Mutating a minibinder against an anti-sigma factor antagonist

The target is an anti-sigma factor antagonist from a Spirochaetota bacterium.

Target sequence: MNIKHEIKDRVLIISIEGELISPQALDTDKHIIALIEKEKKERVIIDLTKVDFIDSTGLGILVTIRLYCKKNKILFATVGVNEKIKRTFTVTEMTSFLNIHDTIDKLL

Starting binder sequence: SPSSISGEEFMSILRAFAESKNRRARAKAVRAAERMDRAEVREAISEISPEAGELVLKMDDETFRALVFIIRALGEEQ

This is the structural model for those sequences.
Amino acid sequence: MNIKHEIKDRVLIISIEGELISPQALDTDKHIIALIEKEKKERVIIDLTKVDFIDSTGLGILVTIRLYCKKNKILFATVGVNEKIKRTFTVTEMTSFLNIHDTIDKLL
Amino acid sequence: SPSSISGEEFMSILRAFAESKNRRARAKAVRAAERMDRAEVREAISEISPEAGELVLKMDDETFRALVFIIRALGEEQ
């Protein structure tokens, strides 16, 4: 699993690649939160386009990042939920909570 | 603060639920989550971990809804 980021104006874009599952996903929330704290942007977008598999641990990690952003008045969105992981988000009704959009274009 | 618990506290609840060997309490938590009943979820989670149960009382409604959906998903992964 790899994490990359890009800054576009006032937006921090964080791209996750691979499998967002335990055990390799452990501490991913801490690493992403540290990055958010360092970059101090008003908006954070989590890009899941290249995530091949996500389990309930991975969902919990996204929730912790979302809660951090809410507490710190940082606008949060999620993009790139692909066909490989779509069912997990649908059955857990995470679309509204994680502010999920099909593409980043409508967020910029 | 819009959220009354931290992300670490939220993950501690999920870990307690997922790692629990108390199958009766886990099943009770899943059924309580299906009903969206905070008191029943708190009660079932407290049987697993009293500390985790207290956190259920402190979280806001949005966070509680997220917890419920993940508990239901974890119940299906058995």
């Amino acid at each position: 699993m790899n994490i990359k980021h890009e800054i576009k104006d006032r937006v921090l874009i964080i791209s996750i690649e691979g499998e967002l599952i335990s055990p390799q996903a452990l501490d991913t929330d801490k690493h992403i939160i540290a990055l958010i704290e360092k970059e101090k942007k008003e908006r954070v977008i989590i890009d899941l386009t290249k995530v091949d598999f996500i389990d309930s641990t991975g969902l919990g990690i996204l929730v912790t990042i979302r809660l951090y952003c809410k507490k710190n008045k940082i606008l949060f969105a999620t993009v790139g939920v692909n066909e490989k992981i779509k069912r997990t988000f649908t059955v857990t009704e995470m679309t509204s909570f994680l502010n999920i959009h099909d593409t980043i274009d409508k967020l910029l | 603060s819009p959220s009354s618990i931290s992300g670490e506290e939220f993950m501690s609840i999920l870990r307690a639920f997922a790692e629990s060997k108390n199958r009766r309490a886990r099943a009770k938590a899943v059924r309580a989550a299906e009903r969206m009943d905070r008191a029943e979820v708190r009660e079932a989670i407290s049987e697993i971990s009293p500390e985790a149960g207290e956190l259920v009382l402190k979280m806001d409604d949005e966070t509680f809804r997220a917890l419920v959906f993940i508990i239901r998903a974890l119940g299906e992964e058995q």

All structures and binding effects described here are computed, and none has been measured.

Mutant 1. With S3T and A66L, the binder is predicted to bind more weakly than the starting design. Binder S3 is a loop residue with no lasting target contact, while A66, on helix 5, rests against the target's V63 and F97. Leucine might fit that hydrophobic patch poorly, but the mutant cannot be placed reliably on the target, and neither mutation is tested alone. The starting sequence remains the working design.

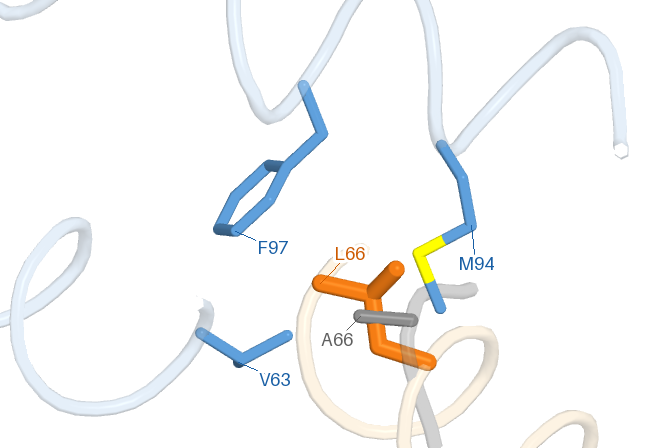
A66L is shown with the old side chain in gray, the new one in orange, and target residues V63, M94 and F97 in blue. Dashes in these pictures mark polar contacts in a single prediction; the text goes by what most predictions agree on, which may be fewer bonds.

Mutant 2. G75A leaves predicted target engagement comparable to that of the working design. Alanine generally suits a helix better than glycine, but neither residue holds a target contact from this spot on helix 5. Nearby contacts shift to no net benefit: binder F69, for example, trades the target's E93 for L59. The mutation is not kept.

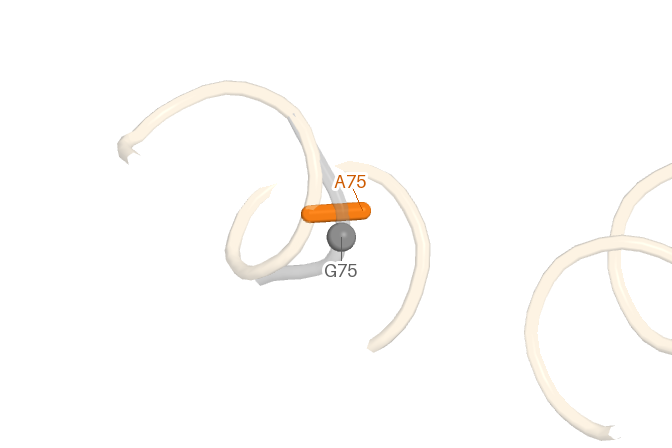
G75A is shown, with no target residue near enough to draw.

Mutant 3. Versus the working design, G7N with E8D is predicted to bind worse. Both lie on binder helix 1, where G7 grazes the target's T64 and E8 has no regular partner. Adding a side chain where glycine comes so close could crowd the interface, although the modelled complex is too uncertain to confirm this. Both mutations are dropped.

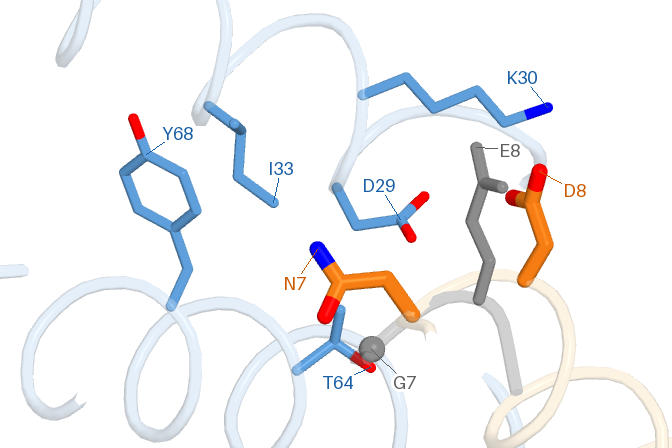
G7N and E8D are shown with target residues D29, K30, I33, T64 and Y68.

Mutant 4. The expected effect of S4E with A52Q is that binding gets neither stronger nor weaker. Binder position 4 is in a loop and position 52 is on helix 4. Neither engages the target consistently before or after the change, which fits the neutral result. The working design stays as it is.

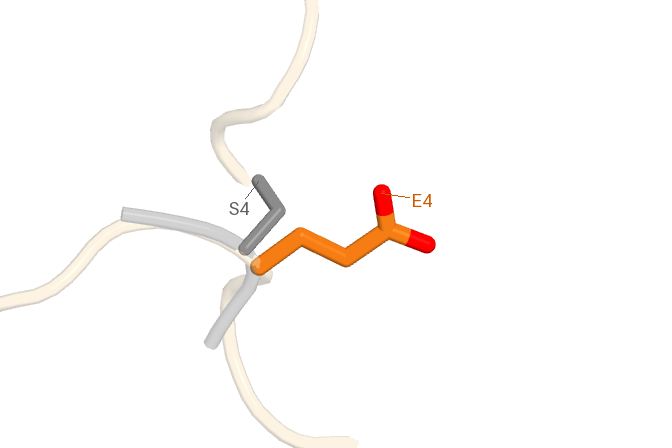
S4E is shown, with no target residue within drawing range.

Mutant 5. The variant carrying I45V and L74M is predicted to engage the target more strongly than the working design does. Binder position 45, on helix 3, stays out of contact, while methionine at 74, on helix 5, lies against the target's S56 just as leucine did. The differences appear elsewhere: binder L14 replaces M11 against the target's G60, and binder I70 reaches the target's S56, though binder E77 also nears the like-charged target D55. Flexible methionine may let the helices settle differently, but V45 could contribute indirectly. Both mutations enter the working design.

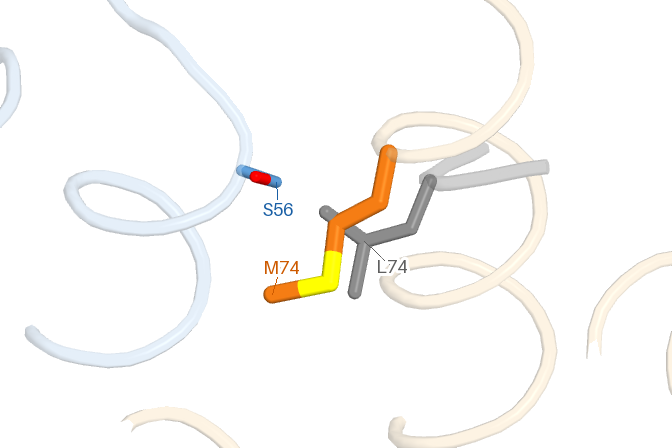
L74M is shown beside target residue S56.

Mutant 6. With F69R and M74L, the binder is predicted to bind far more weakly than the working design. Binder F69, on helix 5, sits among the target's L59, T88, V91 and M94, a largely nonpolar surface with little to offer a charged arginine. M74L also reverses part of the previous step. No dependable model of the complex emerges, so the cost of burying a charge is only an inference. Neither mutation is kept.

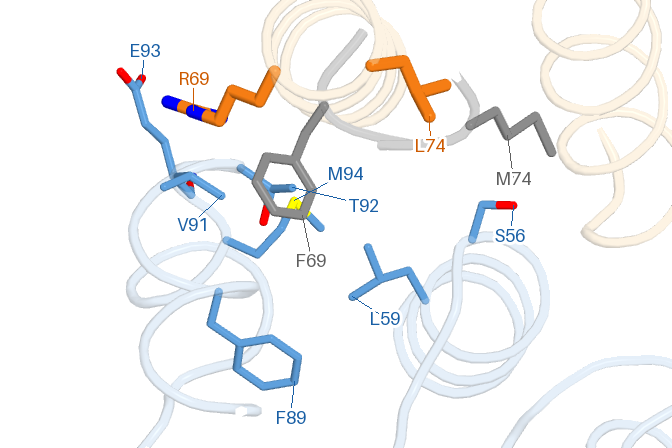
F69R and M74L are shown with target residues including S56, L59, V91 and M94.

Mutant 7. E62D with E76L leaves computed engagement about level with the working design. On binder helix 5, E62 forms a salt bridge with the target's K70 and leans on its F97. The shorter aspartate keeps the F97 contact but loses the bridge, suggesting that this charge pair is not essential. Binder position 76 has no steady partner as either residue. The pair is not carried forward.

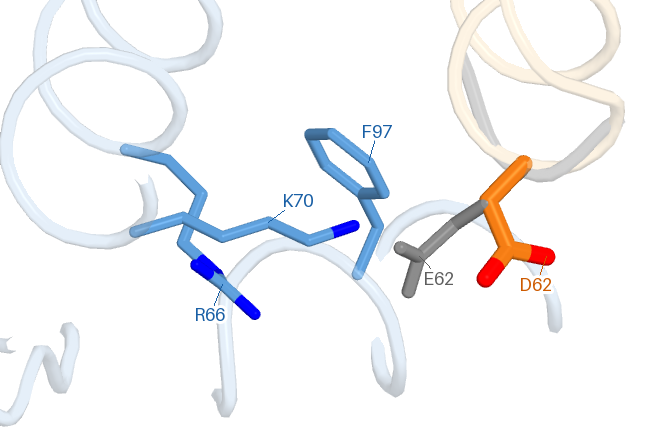
E62D is shown with target residues R66, K70 and F97.

Mutant 8. Versus the working design, I70M with M74E is expected to bind worse. On helix 5, binder I70 touches the target's S56 and L59, and binder M74 shares that serine. The mutations replace a branched side chain with a flexible one and add a negative charge in the region of the target's D55. Either could be costly, but the mutant's position on the target is too uncertain to tell. Both are discarded.

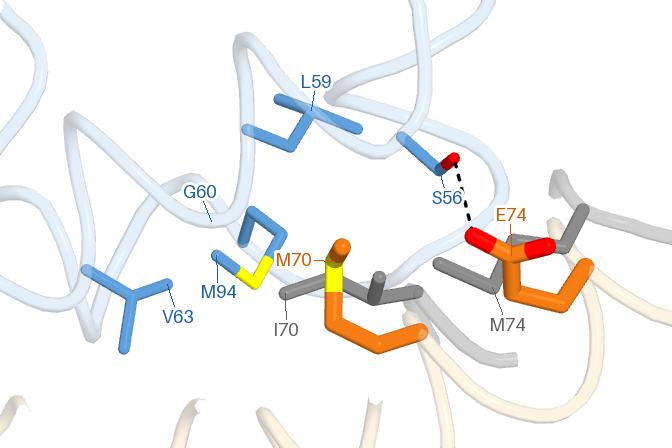
I70M and M74E are shown with target residues S56, L59, G60, V63 and M94.

Mutant 9. The predicted effect of A73M is that binding gets stronger. Alanine at this helix 5 position only brushes the target's S56, whereas methionine extends across the target's D55, S56 and L59. Binder E77 gives up its packing against that aspartate. Because the mutation comes alone, the gain belongs to it, probably because the longer nonpolar side chain fills space that alanine left empty. M73 joins the working design.

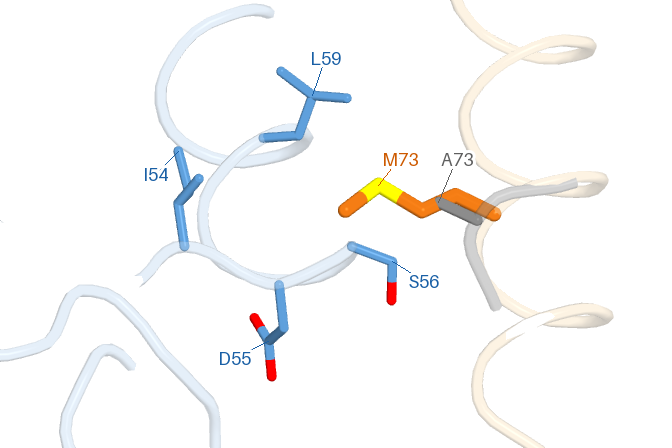
A73M is shown with target residues I54, D55, S56 and L59.

Mutant 10. The variant carrying M74Y and E77Q is predicted to engage the target far less strongly than the working design does. Binder E77, on helix 5, hydrogen bonds to both the side chain and the backbone of the target's S56 and also packs against it. Glutamine keeps only the side-chain bond, while tyrosine at 74 still meets the same serine. Losing the backbone bond may outweigh any relief from repulsion by the target's D55, but the bulky tyrosine could share the blame. Neither is kept.

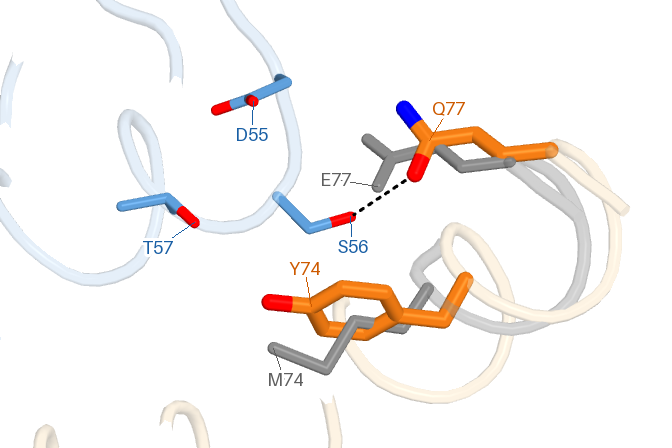
E77Q and M74Y are shown with target residues D55, S56 and T57.

Mutant 11. With E77T alone, the binder is predicted to bind more weakly than the working design. Threonine loses all of glutamate's contacts with the target's S56, and binder M11 also leaves the target's I61. This isolates the value of E77: its reach and hydrogen bonding appear to be worth the nearness of the target's D55. Glutamate stays.

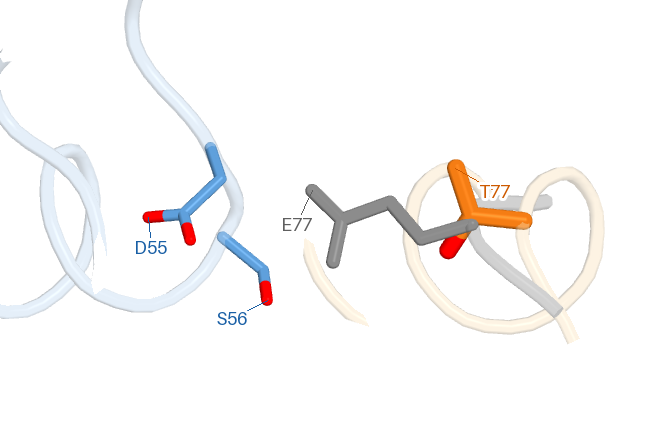
E77T is shown with target residues D55 and S56.

Mutant 12. M73F gives modelled engagement comparable to that of the working design. Phenylalanine preserves methionine's contacts with the target's D55, S56 and L59 and adds its T88, while binder E77 stops packing against the target's S56. The site seems to accept either large hydrophobic side chain, and an added contact need not bring a gain. Methionine is retained.

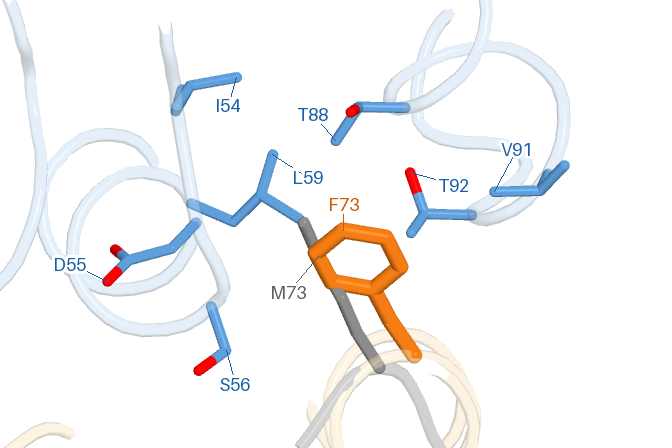
M73F is shown with target residues including D55, S56, L59 and T88.

Mutant 13. Versus the working design, S4E with M36G is predicted to bind better. Binder S4 now skims the target's L67, and glutamate in its place packs against the target's K70 and forms a salt bridge with it. Binder F69 also picks up the target's T88. The bridge is a tempting explanation, but S4E brought no gain in mutant 4, and M36G could act indirectly from its loop outside the interface. Both mutations are carried forward.

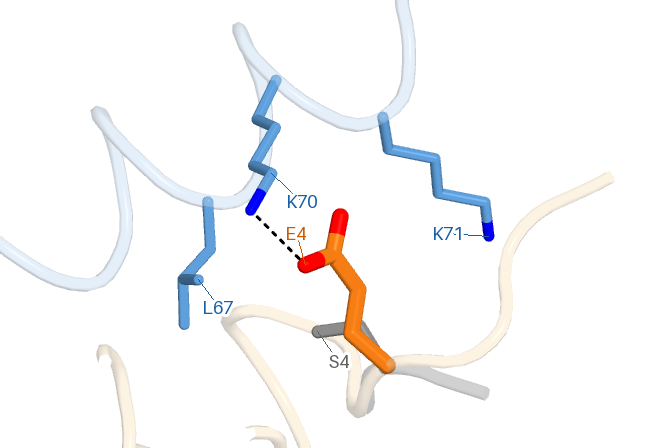
S4E is shown with target residues L67, K70 and K71.

Mutant 14. The expected effect of E4N with F69I is that binding gets stronger. This happens even though the target's K70 loses its salt bridges to binder positions 4 and 60. Isoleucine at 69 meets the target's T92 and M94, where phenylalanine covered L59, T88 and M94. Binder L14, A66 and M73 gain contacts with the target's G60, V63 and L59, respectively. A smaller hydrophobic residue may let the whole face seat more closely, though the two mutations are not separated. Both enter the working design.

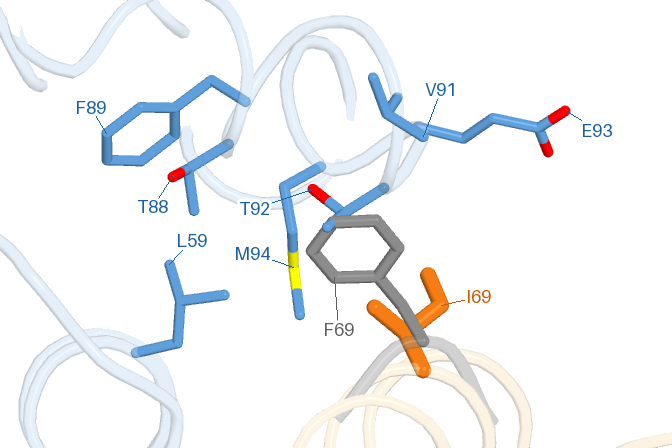
F69I is shown with target residues including L59, T88, T92 and M94.

Mutant 15. The variant carrying I69R and E77D is predicted to engage the target much less strongly than the working design does. Arginine lies against the target's nonpolar V91 and M94, and binder M73 loses the target's L59. Aspartate keeps both hydrogen bonds to the target's S56 but no longer packs against it. Together with mutant 6, this suggests that a charge is poorly tolerated at binder position 69. Both mutations are dropped.

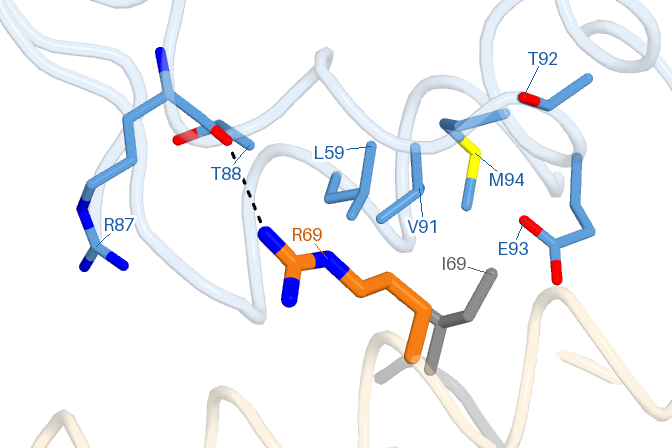
I69R is shown with target residues including L59, V91, T92 and M94.

Mutant 16. With I69Y and E77D, the binder is predicted to bind more weakly than the working design. Tyrosine spreads over the target's L59, T88, V91 and M94 and hydrogen bonds to the T88 backbone. However, binder A66 loses the target's V63, and binder D77 holds only the side-chain bond to the target's S56. Since mutant 15 shares E77D, tyrosine appears less harmful than arginine, but its own cost relative to isoleucine is unresolved. The working design is unchanged.

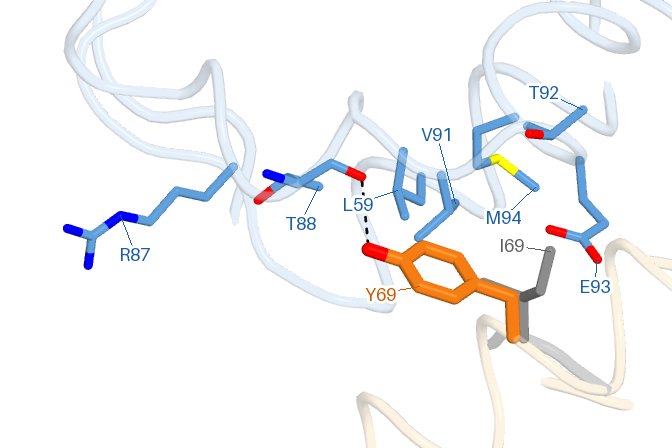
I69Y is shown with target residues including L59, T88, V91 and M94.

Mutant 17. A18L with A66I improves predicted engagement relative to the working design. On helix 1, binder L18 reaches the target's T57, which alanine did not. Binder I66 keeps alanine's contacts with the target's V63, M94 and F97 and adds E93. Binder M11 gains the target's D29 and T64, while binder T63 and M73 lose the target's L67 and D55, respectively. Both larger side chains plausibly fill gaps, though neither can be credited alone. The contrast with A66L in mutant 1 may reflect side-chain shape or the different accompanying mutations. Both are kept.

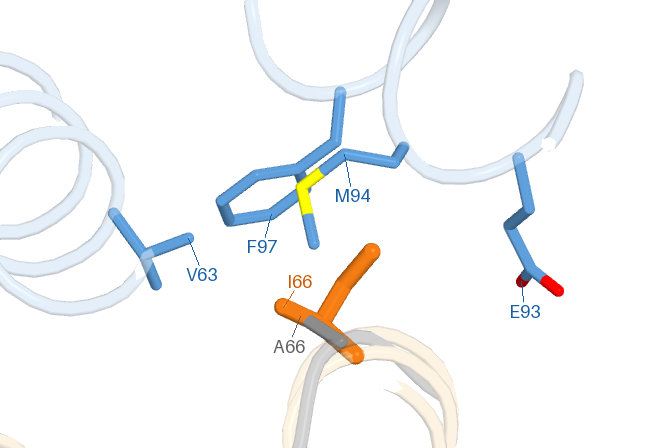
A66I is shown with target residues V63, E93, M94 and F97.

Mutant 18. Versus the working design, L14H with E77L is predicted to bind far worse. On helix 1, binder L14 covers the target's G60, whereas histidine turns to the target's S56 and T57 and hydrogen bonds to the serine. Leucine at 77 loses all of glutamate's contacts, and binder M11 shifts from the target's D29, I61 and T64 to G60. The new bonds apparently do not make up for these losses. Removing E77 was already costly in mutant 11, so the histidine's share is unclear. Neither mutation is kept.

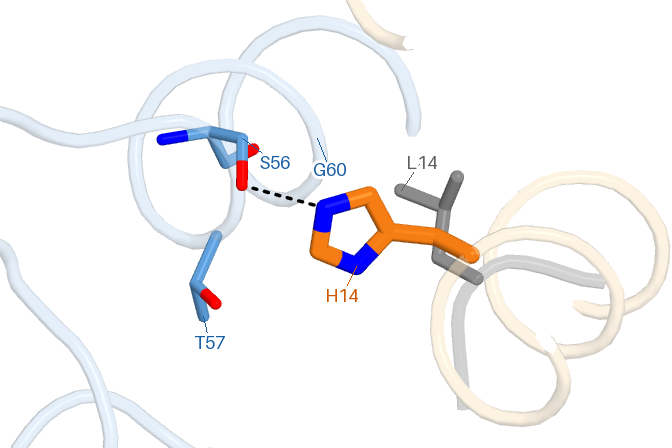
L14H is shown with target residues S56, T57 and G60.

The best design overall is mutant 17, which is predicted to bind far better than the start and has a confidently modelled interface. Relative to the start, it carries S4N, A18L, M36G, I45V, A66I, F69I, A73M and L74M.

Final binder sequence: SPSNISGEEFMSILRAFLESKNRRARAKAVRAAERGDRAEVREAVSEISPEAGELVLKMDDETFRILVIIIRMMGEEQ

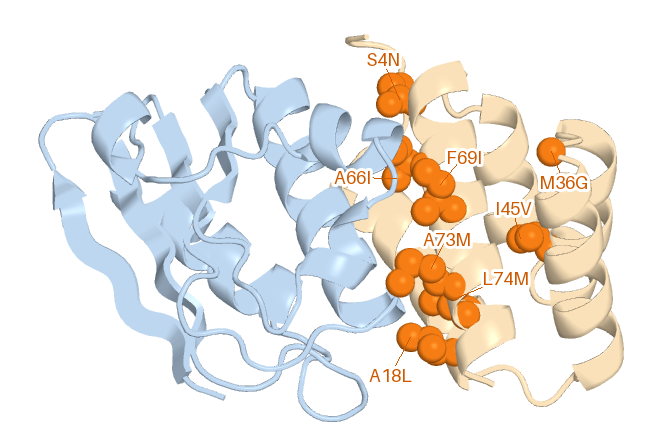
The final complex is shown with the target in pale blue, the binder in pale orange, and the side chains that differ from the start as orange spheres.

Against this target, the predictions favor a hydrophobic face built from binder helices 1 and 5. On helix 5, isoleucines at 66, 69 and 70 together cover the target's V63, V91, M94 and F97. Binder position 73 does well with methionine or phenylalanine reaching the target's S56 and L59, and methionine at 74 is supported only by paired mutations. On helix 1, nonpolar F10, M11, L14 and L18 line the target helix that runs through T57, G60, T64 and L67.

Among polar contacts, the predictions most clearly favor glutamate at binder position 77, bonded to the side chain and backbone of the target's S56. Individual salt bridges to the target's K70 appear dispensable, while those from binder R15 to the target's D27 and D29, and from binder R65 to the target's E93, are modelled but untested. The predictions argue against replacing binder E77 or putting arginine at 69. Less certainly, they also disfavor tyrosine at 69, tyrosine or glutamate at 74, histidine at 14 and asparagine at 7.